A nanobody against the peptidase A2 domain-containing protein of Pseudobacteroides cellulosolvens

The surface covered by the nanobody comprised an exposed strand of the target, the acidic loop leading into it, a neighbouring patch around a methionine, and residues near both ends of the chain. The target was a peptidase A2 domain-containing protein from Pseudobacteroides cellulosolvens, possibly a single domain of it. All structures and binding effects described here were computed, and none was measured.

Target sequence: MINISSKDGLIYVDATLMHGDRSITIKNALVDTGSSATVISRDIAHSLGMRPEPTDIINSVQGIGGSESVVEKKIDAISLDDVAATNFDIQVGAMNYGIDLDAIIGLDLLTACKVVMNLEAYTLTALKE

Starting nanobody sequence: QVQLVESGGRLVQTGGSLRLSCAASGDTSSIDIMGWFRQAPGKEREFVAAIFWSDGSTYYADSVAGRFTISRDNAKNTVALQMNSLKPEDTAIYYCAAGPIKDNVVRFDYWGQGTQVTVSS

Predicted structure:
Amino acid sequence: MINISSKDGLIYVDATLMHGDRSITIKNALVDTGSSATVISRDIAHSLGMRPEPTDIINSVQGIGGSESVVEKKIDAISLDDVAATNFDIQVGAMNYGIDLDAIIGLDLLTACKVVMNLEAYTLTALKE
Amino acid sequence: QVQLVESGGRLVQTGGSLRLSCAASGDTSSIDIMGWFRQAPGKEREFVAAIFWSDGSTYYADSVAGRFTISRDNAKNTVALQMNSLKPEDTAIYYCAAGPIKDNVVRFDYWGQGTQVTVSS
Repeated sequence: MINISSKDGLIYVDATLMHGDRSITIKNALVDTGSSATVISRDIAHSLGMRPEPTDIINSVQGIGGSESVVEKKIDAISLDDVAATNFDIQVGAMNYGIDLDAIIGLDLLTACKVVMNLEAYTLTALKE
Repeated sequence: QVQLVESGGRLVQTGGSLRLSCAASGDTSSIDIMGWFRQAPGKEREFVAAIFWSDGSTYYADSVAGRFTISRDNAKNTVALQMNSLKPEDTAIYYCAAGPIKDNVVRFDYWGQGTQVTVSS
């Protein structure tokens, strides 16, 4: 069971990012079901050892706050408590959304992990097979 | 079904060391990852460390990196957590967790009952 929290009308979750023997836990990653993709800040990506490469794929992420150009990277794992996606295509962006934000948890991760959001209990639950 | 049993939790002083063990039994063929989580009073459960069964890759939370080491013994279906340089903030119930990987998604489906670690000032 994954606990989420509310602040100023937005919902957040803790996410643990794992790449190249490094691990960073992002407190209060924004849960955004209006975002097509999961995005982390450039600072977080650099802390995980991700570097800009000439062959990087550039994508556009659609969300409630508009669209942003992002750089696609493959992360070893991204975890929401008892469920994690491995070898996951994550997006790296400037995170210019008018709030101080290190990560957005988008529909790609939520659907991959088969989560159910319960806004009464403030939980995400990964469905078992 | 998989059963996980933790052992080794006790009271230790700040700066001390402790080794936790978790033994898996039952249908252990469904285990592709094992790891440790912890929960302090009044806090949410948090990730501590994990080891992937296929290649032995290990991952650690920032708060324990360099102090804790996860290891495995495939012959015994056992993982251990060596905890060094313990701090009062490491006080928690430590849970062993395990599960499968399917379609690049890890599910920690199996959980132990937990073992208490208390680090005194």

Residues are numbered sequentially along each chain, without an antibody numbering scheme. In the starting model, the binder's CDR3 ran alongside the target strand, its Asn104, Val106 and Phe108 making backbone hydrogen bonds with target Thr86, Ala84 and Asp82, respectively. From the framework, Arg45 formed a salt bridge with target Asp81, and Phe47 lay against target Met18. Each variant carried one or two swaps in the parent, meaning the best design up to that point, and was compared with it.

(1) Carrying Y59N and F108Y, the nanobody was predicted to be a much weaker binder than the parent. Tyr59 in CDR2 had rested on target Met18 and Asp76 and hydrogen-bonded to the latter, while Phe108 in CDR3 had lain against target Asp82. The variant could not be placed reliably on the target. Asparagine offers far less packing surface than tyrosine, and the added hydroxyl at 108 needs both room and a partner, so either swap could have been responsible.

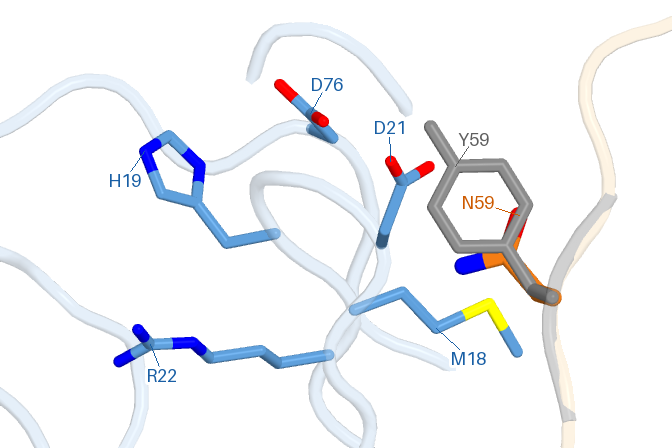
Y59N near target Met18 and Asp76, with the variant laid onto the parent's pose, the old side chain in gray, the new one in orange and target residues in blue. Only one of the repeated predictions is pictured each time, with dashes for its possible hydrogen bonds; the text goes by what most predictions agree on, which may be fewer bonds.

(2) The F108W mutant was expected to bind far less avidly than the parent. Phe108 had both packed against target Asp82 and joined it through a backbone hydrogen bond, whereas tryptophan gave no dependable binding geometry. Aromatic character alone was therefore insufficient. The larger indole may have been unable to fit without disturbing the backbone pairing.

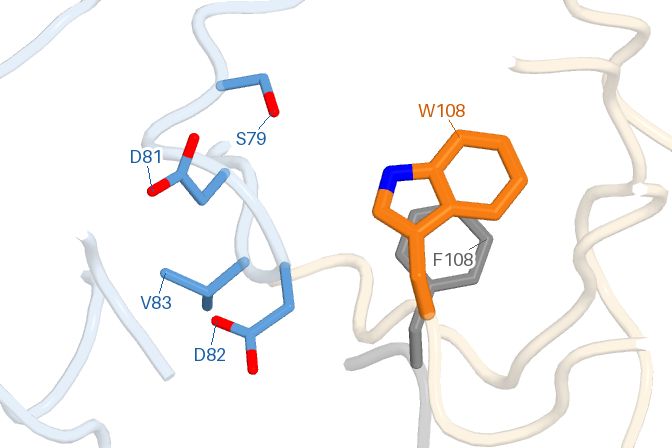
F108W beside target Ser79, Asp81, Asp82 and Val83.

(3) With K102E and R107S in CDR3, the modelled nanobody fell far behind the parent. Lys102 had formed a salt bridge with target Glu129, and Arg107 had hydrogen-bonded to the backbone of target Leu127 while lying against Lys128. No credible complex emerged. Glutamate would be expected to repel Glu129, and serine lacks the reach of arginine, but the two effects could not be separated.

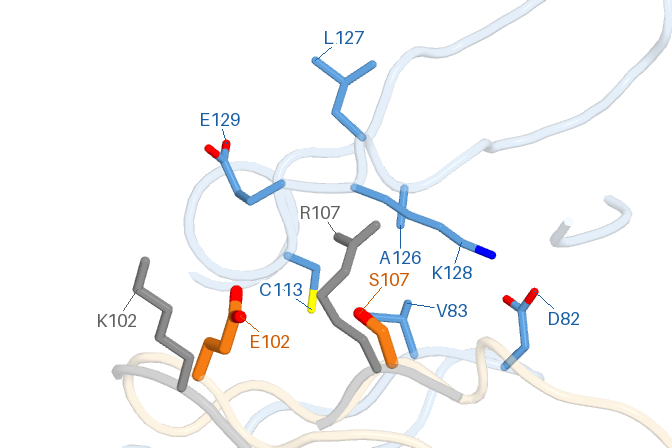
K102E and R107S with target residues including Leu127, Lys128 and Glu129.

(4) When T58H was assessed, the binder was predicted to perform much like the parent. Thr58 in CDR2 had only grazed target Asp21, and histidine made no lasting contact. Elsewhere, the binder's Phe47 gained packing against target Thr16. Position 58 appeared too peripheral for this swap to matter, and the starting design remained the parent.

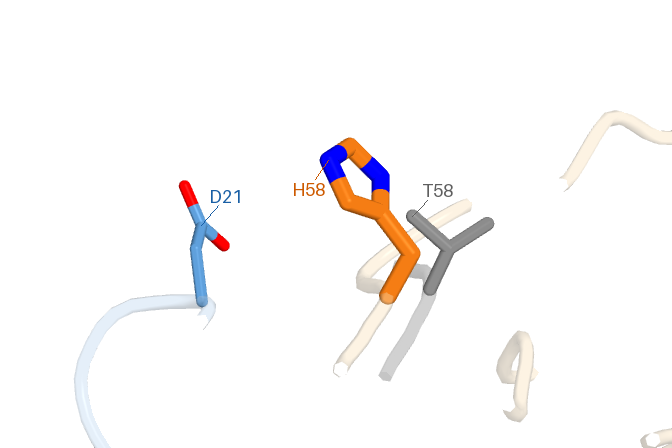
T58H near target Asp21.

(5) According to the model, D109V probably enhanced recognition of the target. Asp109 in CDR3 had been in marginal contact with target Lys128, and valine had no persistent partner, so the contacts did not explain the gain. A β-branched residue might have favoured the extended shape of the loop, although this was conjecture. The variant became the parent.

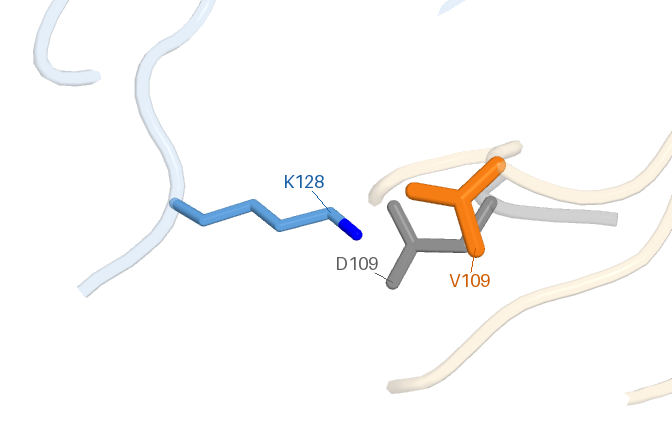
D109V near target Lys128.

(6) Carrying Y59R and R107L, the nanobody was probably a weaker binder than the parent, and it was modelled in a different pose. Whereas Tyr59 had covered target Met18 and Asp76, Arg59 lay against Glu53 and Pro54, forming a salt bridge with Glu53 but approaching the like-charged Arg51. In this parent, the binder's Arg107 had hydrogen-bonded to the backbones of target Cys113 and Leu127; leucine held no stable contact. The new salt bridge apparently did not compensate for the lost interactions, though neither swap could be blamed individually.

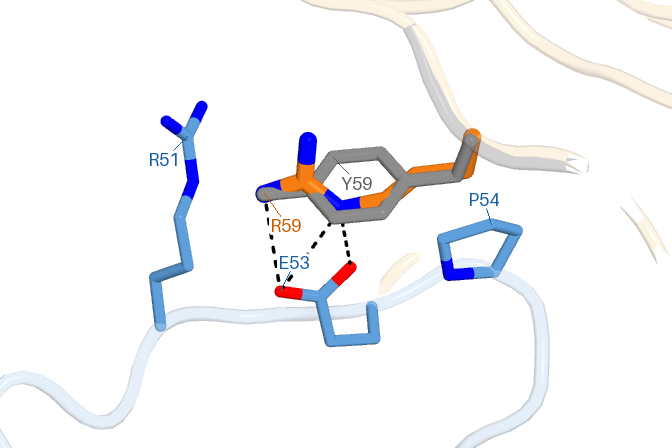
Y59R among target Arg51, Glu53 and Pro54, with the parent laid onto the new pose.

(7) The F108K mutant was predicted to bind much less avidly than the parent. A positive charge might seem suited to the target's Asp81 and Asp82, yet with lysine in place of the ring that had rested on Asp82, the model found no convincing arrangement. This suggested that the firm packing of phenylalanine mattered more than charge complementarity.

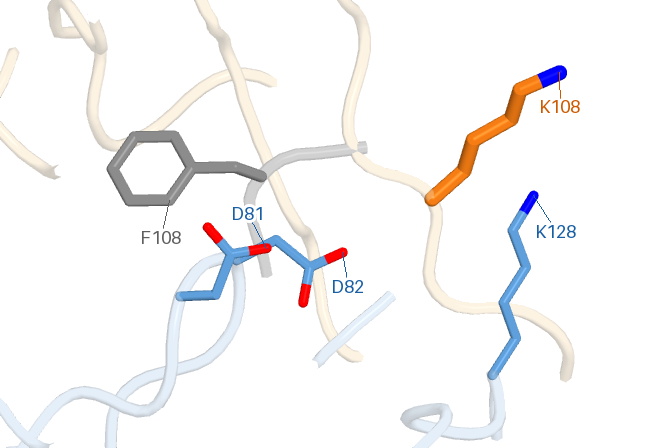
F108K near target Asp81, Asp82 and Lys128, with the variant laid onto the parent's pose.

(8) Introducing V106H and R107F left the parent by far the better binder in the prediction. Val106 had paired with the backbone of target Ala84, and Arg107 had bonded to the backbones of Cys113 and Leu127. The variant's position on the target was unresolved. Histidine could in principle keep the backbone bond but favours a strand less than valine does, while a phenyl ring cannot replace the hydrogen-bond donors of arginine. Their separate contributions remained unknown.

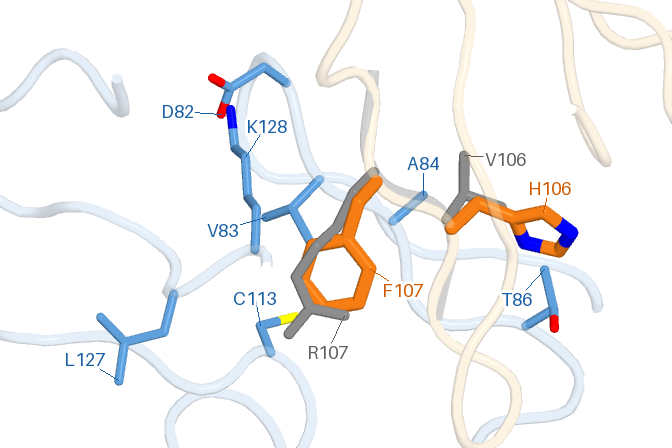
V106H and R107F with target residues including Ala84, Cys113 and Leu127.

(9) On assessment of F108R, the binder was computed to underperform the parent by a wide margin. The packing and backbone bond between Phe108 and target Asp82 gave way to an ill-defined complex. Arginine, although flat at its tip, fared like lysine. Together with the tryptophan result, this pointed to a site suited to the particular size and nonpolar character of a phenyl ring.

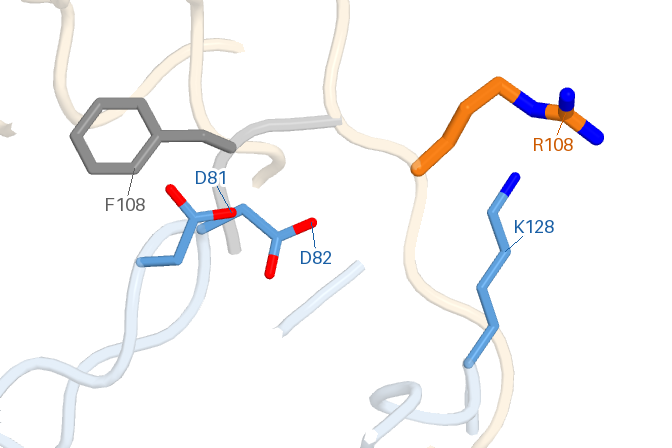
R108 of the F108R variant near target Asp81, Asp82 and Lys128, laid onto the parent's pose.

(10) In the model, R107I severely impaired recognition of the target. Isoleucine has no side-chain donors to offer the backbones of target Cys113 and Leu127, and no trustworthy pose was obtained. This swap isolated position 107 and showed that replacing its arginine could by itself cause a large predicted loss. The same missing hydrogen bonds may have contributed in the paired variants containing serine, leucine or phenylalanine there.

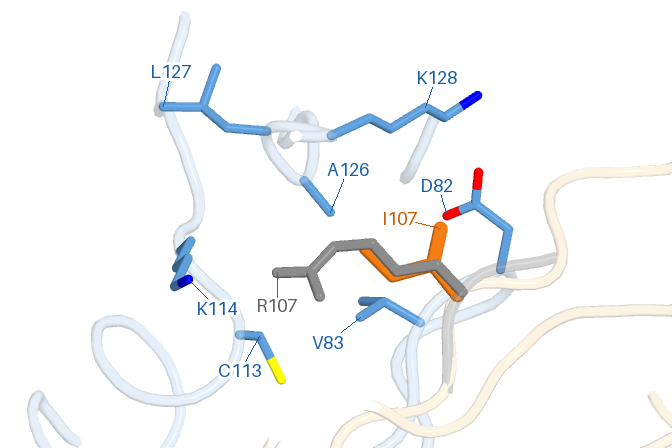
R107I near target Cys113, Lys114, Leu127 and Lys128.

(11) Carrying V105I, the nanobody was probably a stronger binder than the parent. Val105 in CDR3 had touched target Cys113, whereas isoleucine packed against Ala85 in the strand and Ala112 in the nearby helix. The extra carbon plausibly filled the nonpolar space between these small residues while preserving β-branching. This variant, which retained D109V, became the parent.

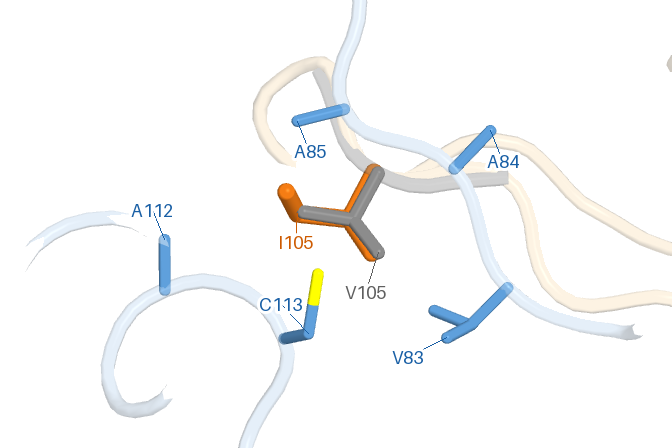
V105I with target Ala85, Ala112 and Cys113.

(12) The I33V and I101Y double mutant was expected to bind more avidly than the parent. Position 33 in CDR1 made no sustained contact with either side chain. Ile101 in CDR3 had likewise lacked a partner, but tyrosine both packed against target Thr86 and hydrogen-bonded to it, as suits a residue with a methyl and a hydroxyl group. The binder's Val109 also came to rest on target Lys128, and its Arg107 on Lys114 despite their like charges. Tyr101 offered the more direct explanation, but its effect was not isolated. Both swaps were carried forward.

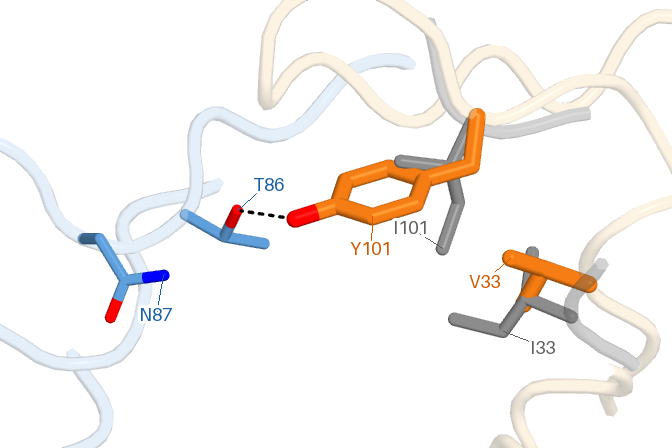
I101Y and I33V, with target Thr86 and Asn87.

(13) Once F52Y was introduced, the parent was predicted to be the better binder. Phenylalanine and tyrosine at this CDR2 position each only brushed target Thr86, and the binder's Arg107 gained a contact with target Val83. The contacts did not account for the decline.

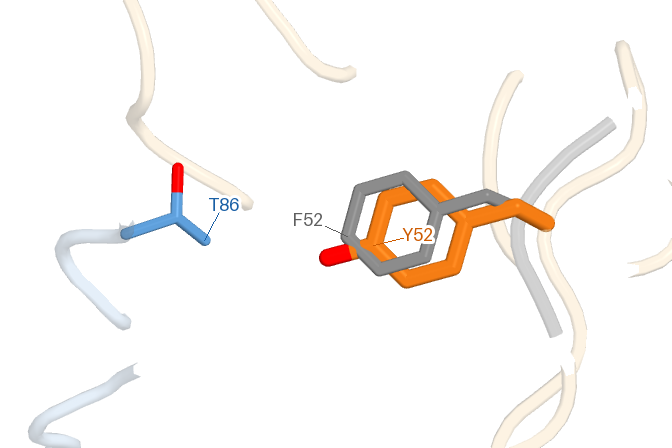
F52Y near target Thr86.

(14) Assessed with F52D and R107L, the binder fell far short of the parent in the calculation. Phe52 had contacted target Thr86 only lightly, but Arg107 had bonded to the backbones of Cys113 and Leu127 and lain against Lys114 and Glu129. No reliable placement was found. The loss of arginine was a plausible cause in view of R107I, although exchanging a ring for a charge at 52 may have added to it.

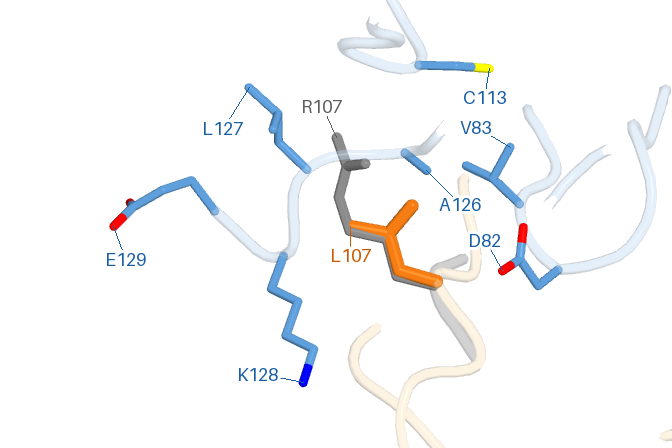
R107L near target Cys113, Leu127 and Glu129, with the variant laid onto the parent's pose.

(15) According to the model, S57I probably left recognition of the target about the same. Neither serine nor isoleucine at this CDR2 position engaged the target consistently, so the added hydrophobic surface appeared to have nothing to cover. The parent was retained.

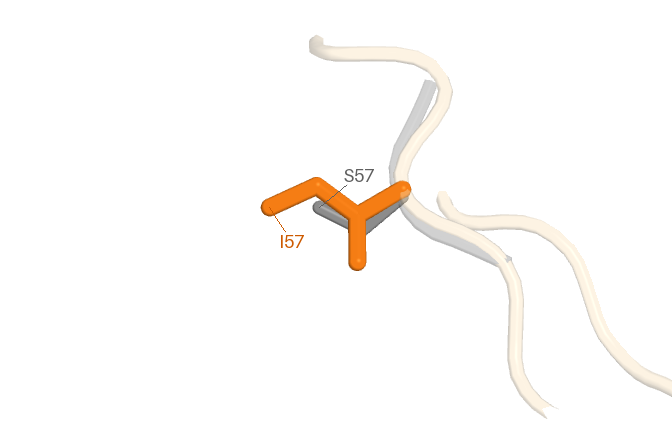
S57I, with no target residue close enough to be drawn.

The best design overall was variant 12, which combined I33V, I101Y, V105I and D109V. It was predicted to bind far better than the starting nanobody, although its interface was modelled with only moderate confidence.

Final nanobody sequence: QVQLVESGGRLVQTGGSLRLSCAASGDTSSIDVMGWFRQAPGKEREFVAAIFWSDGSTYYADSVAGRFTISRDNAKNTVALQMNSLKPEDTAIYYCAAGPYKDNIVRFVYWGQGTQVTVSS

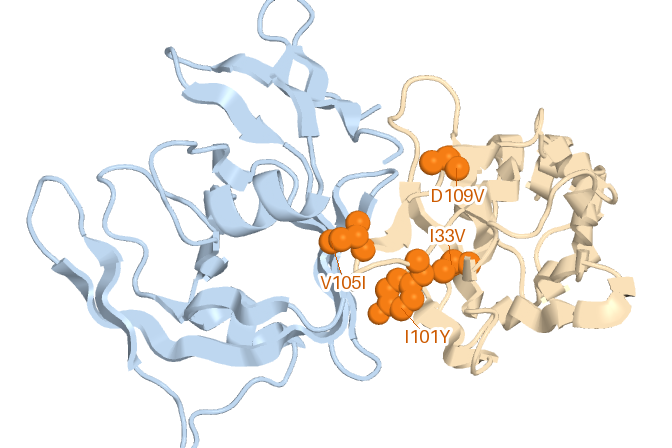
The final complex, with the target in pale blue, the binder in pale orange and side chains differing from the start as orange spheres.

The predictions favoured a binder whose CDR3 paired with the target strand, using the backbones of positions 104, 106 and 108 to meet Thr86, Ala84 and Asp82. Along this segment they preferred phenylalanine at 108, arginine at 107 to reach the backbones of target Cys113 and Leu127, and a branched hydrophobic isoleucine at 105 against target Ala85 and Ala112. Valine was preferred to aspartate at 109, and tyrosine at 101, tested only alongside I33V, supplied packing and a hydrogen bond to target Thr86. Outside CDR3, the binder's Phe47 and Tyr59 covered target Met18, Arg45 paired with Asp81, and Glu44 bonded to Asn3, though none was varied alone. The predictions argued against larger or positively charged residues at 108, against side chains at 107 lacking the reach and donors of arginine, and against tyrosine in place of Phe52, while the swaps tried at 57 and 58 offered no clear benefit.